Side-chain substitutions in an antibody Fv against a DUF1905 protein

The starting design is an antibody Fv that sits on a Terrabacteria DUF1905 domain-containing protein mainly through its heavy-chain loops. All structures and binding effects described here are computed, not measured.

Target: MTGDALEVTGEVWYWRGPAPYHFVTVPMPQAEEIREIAAEVTYGWGMIPVSGRLGATEFTTSLWPKDGGYVVPLKDAVRRAEQIDLDDTVTVHLTIAPRDR

Starting design: VH: QVQLVESGPALVKPTQTLTLTCSFSGFAISFAIQALSWIRQPPGKALEWLALISYQDNKTYSSSLKTRLTISKDTSKSQVVLTMTNMDPVDTATYYCARANYDLELDTFLFDLWGRGTLVTVSS VL: QPVLTQPPSASGTPGQRVTISCSGSSSKTGGYIDSWYQQVPGTAPKLLIYGDNNRASGVPDRFSGSKSATSASLAISGLQSEDEADYYCAARDRSLGDYVVFGGGTKLTVL

Co-folded model of the target and the binder:
């Protein structure tokens, strides 16, 4: 159940604030799949912990709920390493982390 | 200008339900990263986290107290309300409202704004 | 058995460096120690340090933090009498479904 790989492809967009940041939106079909297992893996705010890979760069983050779906935050270090700019289309490989015991 | 103000009864009898209101001003709770939380501190003792409600209305409760706690928000009134049932003298504490933020770059949680707190005494 | 352990007290004289430790009862909570708070007696807590070593607005640079897989440390250099307060670490605890847990607090006395 957990640990399934997901490929999220989308355009990078920018949230101006408060707390400005760059994101990629999880497409609605994949967001629905994530929602089905969310109760088993979430912690505060309804976040979904994941490990990810963009190009050659591995990272960890949490998916954030938005508008009935999820968004992927893209950390500065990941964007710099892969030379990602606003409006680029990227593919992020995600693995949902299981709840700690 | 930016502030949180707790309000509620100073005295509650055992078994009664406590209702606390946190009024916030000078900011709006925004997408993803902001929430309001309740934390209490019995006299002379440590801080104890109680509950949190996010912008998206996700609610999280202390596992030991969750059957007694309900948190809700009314953004049109800029208020968050905590209800705690079946009060007992051991629940005597100062109750704080705090703003929680999550720093996405650091993957880090913090309470960056605290109210002054309100003392609630549970006694007959 | 507390999820986070802090020494109940610490002390130093003005000008000295003092450290306050915070350790998790397991790697599940120790790796998520996110923040430190200062509470002057009779007042509300305030944010001091978050992440490894990020200071909140207005916090002097003599306050610093560090963090490892299972613990965190708060350091105060150039100790001043105004630093006399209670200090709390806070962590996330995914193992119990709780979002936040606080340490037991450390009372710092400036001699």

Numbering is sequential along each chain; antibody residues are marked heavy or light, and all others are the target's. Heavy CDR-H3 lies across Tyr21, Phe23, Met47, Trp64 and Pro73, while all three heavy loops meet Trp45. The light chain touches Tyr43 and Asp100. Each step is compared with the baseline, the best design so far.

The first step, heavy leucine 104 to phenylalanine in CDR-H3, appears beneficial to predicted binding. Both side chains pack against Tyr21, Phe23, Trp64 and Pro73, but the larger, flat ring probably fills this aromatic pocket better. Heavy Ile33 also gains contact with Pro18. The variant becomes the baseline.

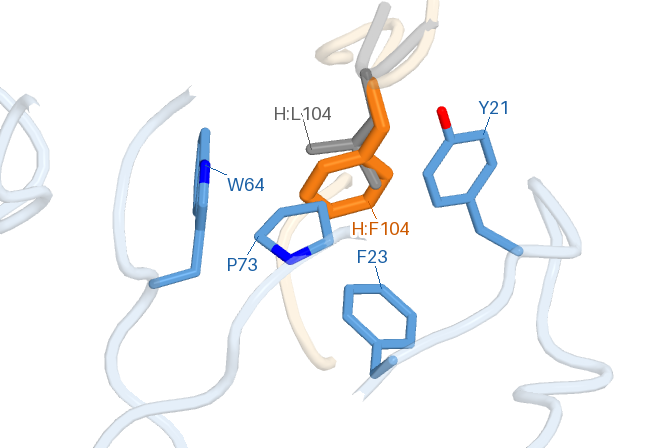
Heavy leucine 104 to phenylalanine beside Tyr21, Phe23, Trp64 and Pro73, with the old side chain gray, the new one orange and target residues blue. Throughout, dashed lines are the polar contacts of just the one model drawn; the discussion ignores those that don't recur across predictions.

The predicted effect of heavy phenylalanine 104 to glutamine is that binding gets much weaker. The complex can no longer be placed reliably, so there are no new contacts to interpret. A polar amide is plausibly a poor occupant of the hydrophobic pocket, and heavy Phe104 stays.

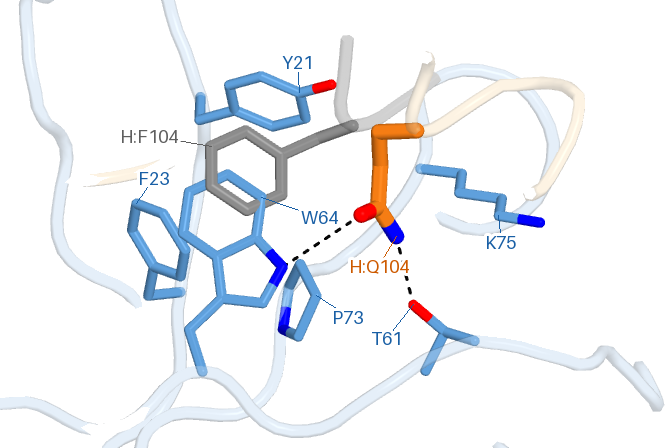
Heavy phenylalanine 104 to glutamine, with Tyr21, Phe23, Trp64 and Pro73.

With heavy glutamine 56 to glutamate and heavy aspartate 107 to glutamate applied together, binding is presumably enhanced. Heavy position 56, in CDR-H2, rests on Pro65 before and after. In CDR-H3, heavy Asp107 only grazes Lys75, whereas the longer glutamate packs against it and forms a salt bridge. That extra reach is a plausible explanation, although neither substitution is tested alone. Both are carried forward.

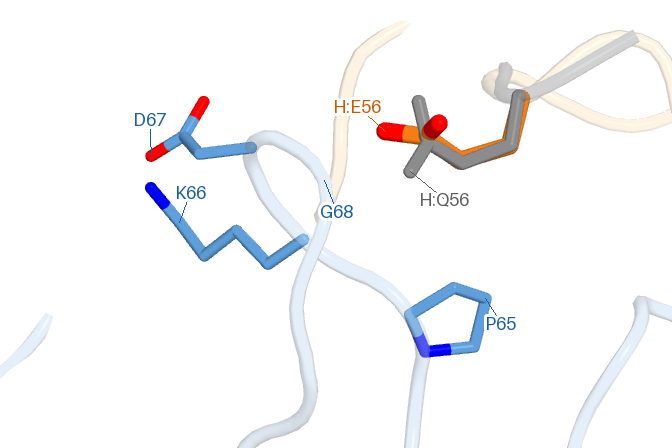
Heavy glutamine 56 to glutamate, with Pro65, Lys66, Asp67 and Gly68.

Substituting light arginine 94 to threonine in CDR-L3 is predicted to be neutral for affinity. The arginine packs on Tyr43, hydrogen-bonds to it through the backbone and pairs with Asp100; threonine merely brushes Asp100. These contacts therefore seem dispensable, and the baseline is unchanged.

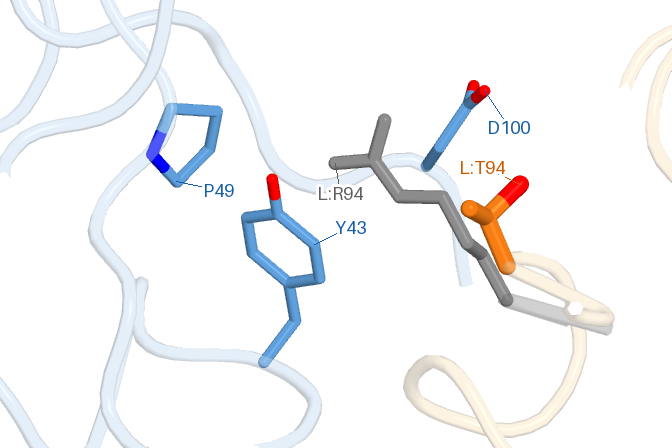
Light arginine 94 to threonine, with Tyr43, Pro49 and Asp100.

In terms of binding, heavy phenylalanine 31 to tyrosine presumably makes the antibody inferior to the baseline. The CDR-H1 phenylalanine nestles against Trp15, Phe23, Lys66 and Val71, but tyrosine only skims Trp15, Gly17 and Pro18. Its hydroxyl may not fit the original site, so the phenylalanine remains.

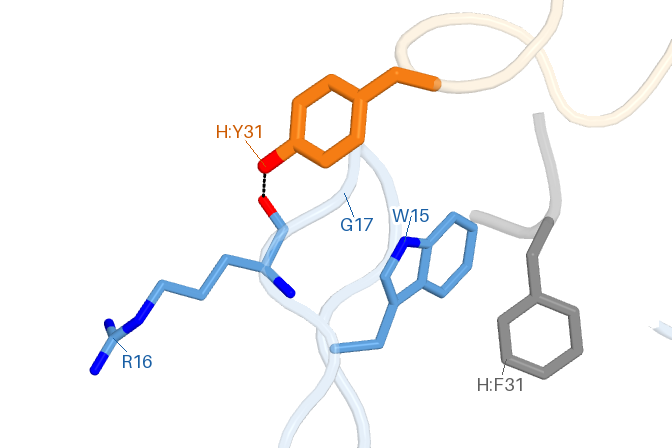
Heavy phenylalanine 31 to tyrosine near Trp15, Arg16 and Gly17, with the old binder laid onto the new pose.

Heavy tyrosine 102 to histidine, in CDR-H3, appears detrimental to modelled binding and is discarded. Histidine keeps the contacts with Trp45 and Trp64 and adds Met47, but its smaller, more polar ring may suit these nonpolar neighbors less well. Heavy Tyr55 also loses a hydrogen bond to the Pro65 backbone.

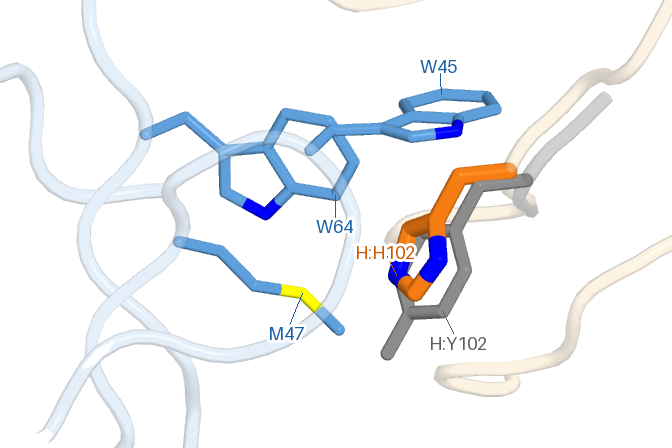
Heavy tyrosine 102 to histidine, with Trp45, Met47 and Trp64.

The expected effect of light aspartate 93 to tryptophan is that binding gets neither stronger nor weaker. The CDR-L3 aspartate hardly reaches Tyr43, and tryptophan finds no stable partner. Bulk seems to offer little at this margin of the interface, and the baseline stands.

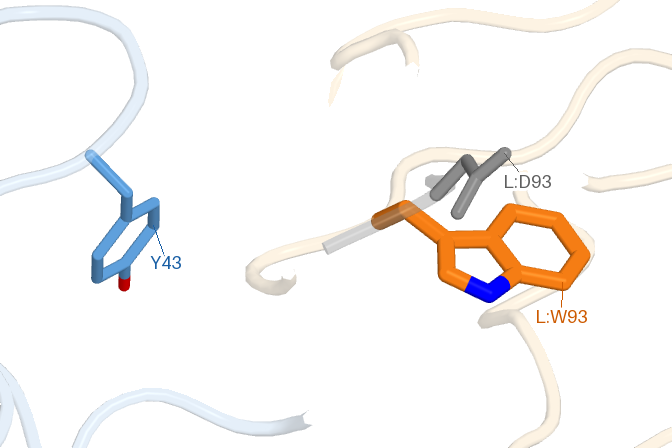
Light aspartate 93 to tryptophan, with Tyr43.

With heavy threonine 60 to aspartate and heavy tyrosine 102 to phenylalanine applied, binding is presumably maintained. The backbone hydrogen bond made by heavy position 60 moves from Gly44 to Trp45. Phenylalanine touches Trp45, Met47 and Trp64, as histidine does, suggesting that the ring's character matters more than the tyrosine hydroxyl. The paired effects could offset each other, however, and neither substitution is kept.

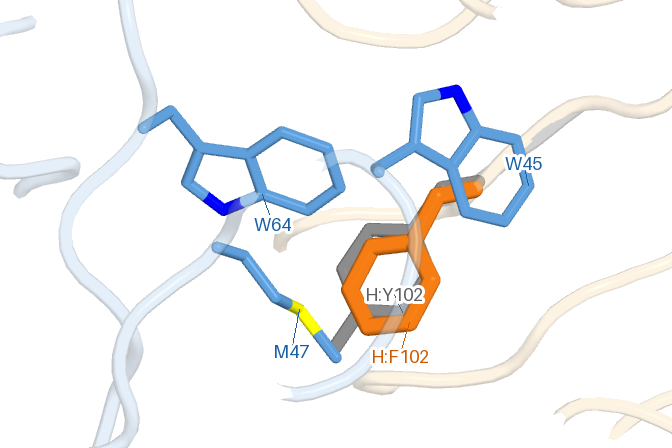
Heavy tyrosine 102 to phenylalanine, with Trp45, Met47 and Trp64.

Substituting heavy isoleucine 33 to asparagine in CDR-H1 enhances predicted affinity. The residue exchanges Pro18 for Trp64, while heavy Ala32 gains Pro65 and light Asp98 gains Tyr43. The loop may settle better on the Trp64 strand, although backbone hydrogen bonds to Pro65 and Gly44 are lost and the contacts do not fully explain the gain. This variant becomes the baseline.

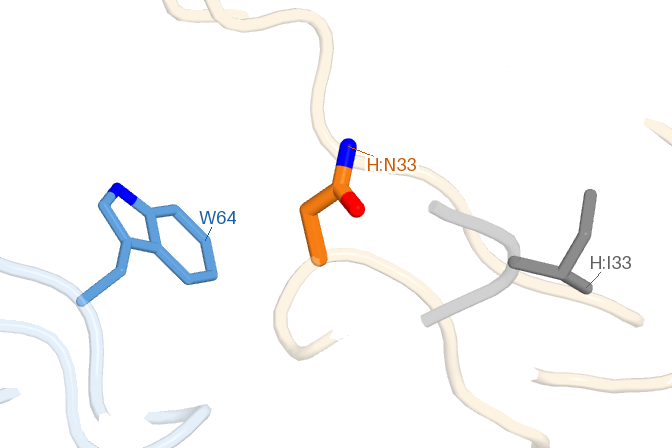
Heavy isoleucine 33 to asparagine beside Trp64, with the old binder laid onto the new pose.

In terms of binding, heavy leucine 52 to isoleucine presumably leaves the antibody below the baseline. Both CDR-H2 side chains pack on Trp45, so the contacts give no clear cause. Branching nearer the backbone may fit the indole less comfortably, and leucine is retained.

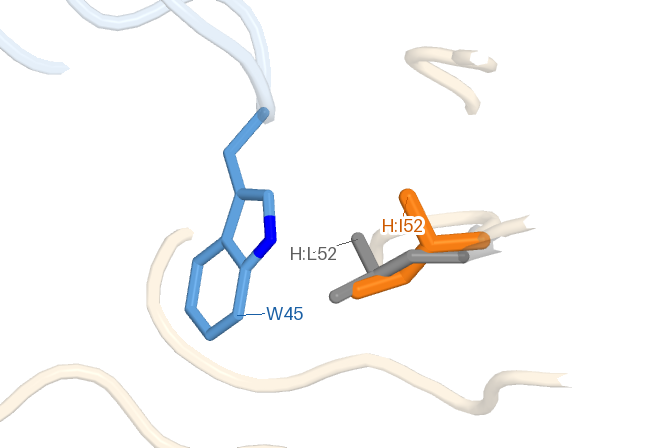
Heavy leucine 52 to isoleucine, with Trp45.

Heavy phenylalanine 31 to tyrosine, now on the baseline containing heavy Asn33, appears strongly detrimental to predicted binding. The ring keeps Trp15 but abandons Trp13, Phe23 and Lys66 for Gly17 and Pro18. The repeated displacement supports the idea that this site cannot accommodate a hydroxyl, and the substitution is dropped.

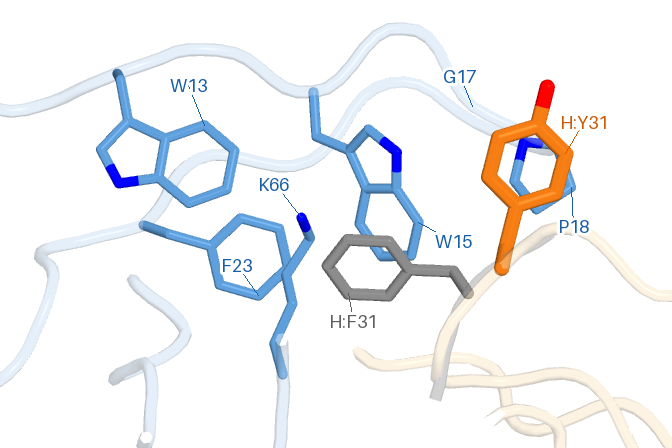
Heavy phenylalanine 31 to tyrosine, with Trp13, Trp15, Gly17, Pro18, Phe23 and Lys66.

The likely effect of light serine 95 to leucine with light aspartate 98 to phenylalanine, both in CDR-L3, is that predicted binding gets weaker. Light position 95 has no lasting contact in either form. Light Phe98 reaches Gly44, Trp45 and Met47 instead of Tyr43, and heavy Glu107 loses its hydrogen bond to Thr60. The new packing apparently does not repay the disturbance, though neither substitution can be singled out. Both are set aside.

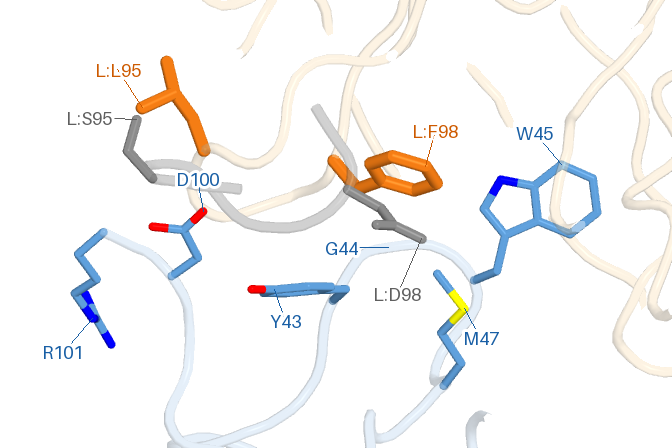
Light serine 95 to leucine and light aspartate 98 to phenylalanine, with Tyr43, Gly44, Trp45 and Met47.

With heavy phenylalanine 104 to histidine applied, binding is presumably much reduced. Histidine still meets Tyr21, Trp64 and Pro73 but misses Phe23, and heavy Tyr102 loses Trp64. Taken with the glutamine result, this suggests that the pocket needs a nonpolar group and that aromaticity alone is insufficient. The baseline holds.

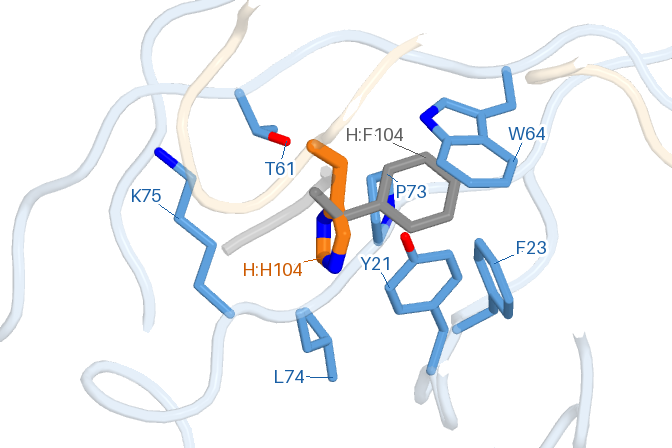
Heavy phenylalanine 104 to histidine, with Tyr21, Phe23, Trp64 and Pro73.

Substituting heavy glutamate 56 to phenylalanine together with heavy glutamate 107 to leucine sharply reduces predicted affinity, and no dependable pose emerges. In the baseline, heavy Glu56 packs on Pro65 and Lys66, albeit near the like-charged Asp67, while heavy Glu107 bonds to Thr60 and Lys75. Hydrophobic replacements cannot supply a hydrogen bond or salt bridge, which may explain the loss, but their shares are unresolved. Both glutamates stay.

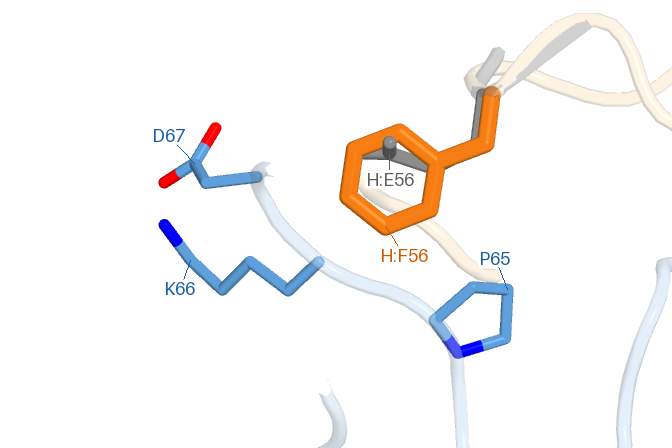
Heavy glutamate 56 to phenylalanine near Pro65, Lys66 and Asp67, with the variant laid onto the earlier pose.

In terms of binding, heavy phenylalanine 109 to leucine presumably makes the antibody far inferior to the baseline. Leucine packs on Trp45, which the phenylalanine scarcely touches, but the pose shifts. CDR-H1 gains backbone hydrogen bonds while CDR-H2 loses packing on Trp45, Gly46 and Pro65. The phenylalanine may support the shape of CDR-H3, and it is kept.

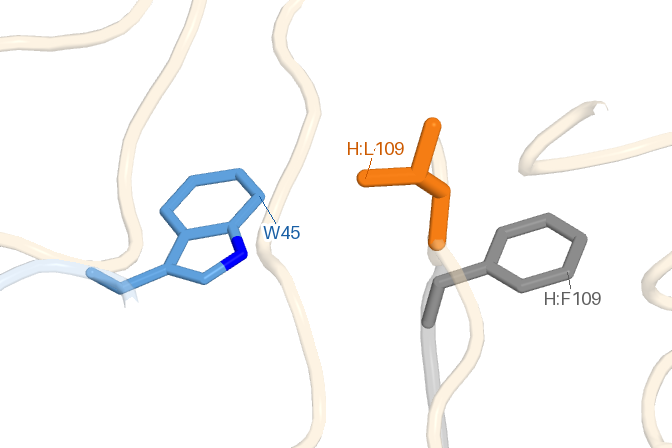
Heavy phenylalanine 109 to leucine beside Trp45, with the old binder laid onto the new pose.

The best design overall carries heavy Asn33, Glu56, Phe104 and Glu107 with an unchanged light chain. It is predicted to bind far better than the starting design, through a confidently modelled interface.

Final design: VH: QVQLVESGPALVKPTQTLTLTCSFSGFAISFANQALSWIRQPPGKALEWLALISYEDNKTYSSSLKTRLTISKDTSKSQVVLTMTNMDPVDTATYYCARANYDFELETFLFDLWGRGTLVTVSS VL: QPVLTQPPSASGTPGQRVTISCSGSSSKTGGYIDSWYQQVPGTAPKLLIYGDNNRASGVPDRFSGSKSATSASLAISGLQSEDEADYYCAARDRSLGDYVVFGGGTKLTVL

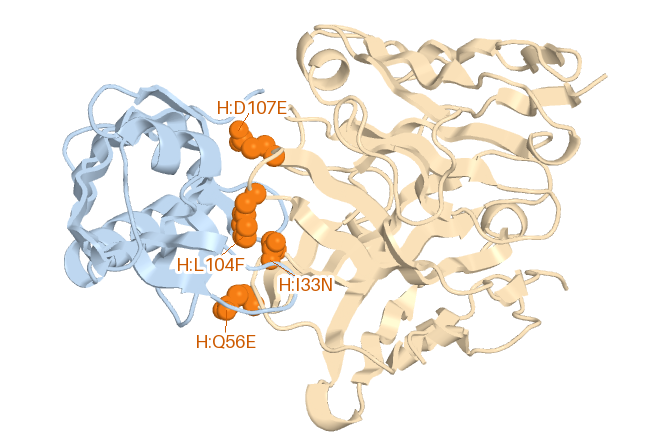
The final complex, with the target pale blue, the binder pale orange and side chains that differ from the start as orange spheres.

On this target, the predictions favor well-fitted nonpolar rings: phenylalanine at heavy 104 among Tyr21, Phe23, Trp64 and Pro73, phenylalanine at heavy 31 against Trp15 and Phe23, and tyrosine or possibly phenylalanine at heavy 102 by Trp45 and Trp64. They also favor leucine at heavy 52, asparagine at heavy 33, phenylalanine at heavy 109 and, as a pair, glutamates at heavy 56 and 107, the latter reaching Lys75. They disfavor polar residues in the aromatic sites, a hydroxyl at heavy 31 and hydrophobic replacement of the glutamate pair. Added bulk in light CDR-L3 brings no predicted gain.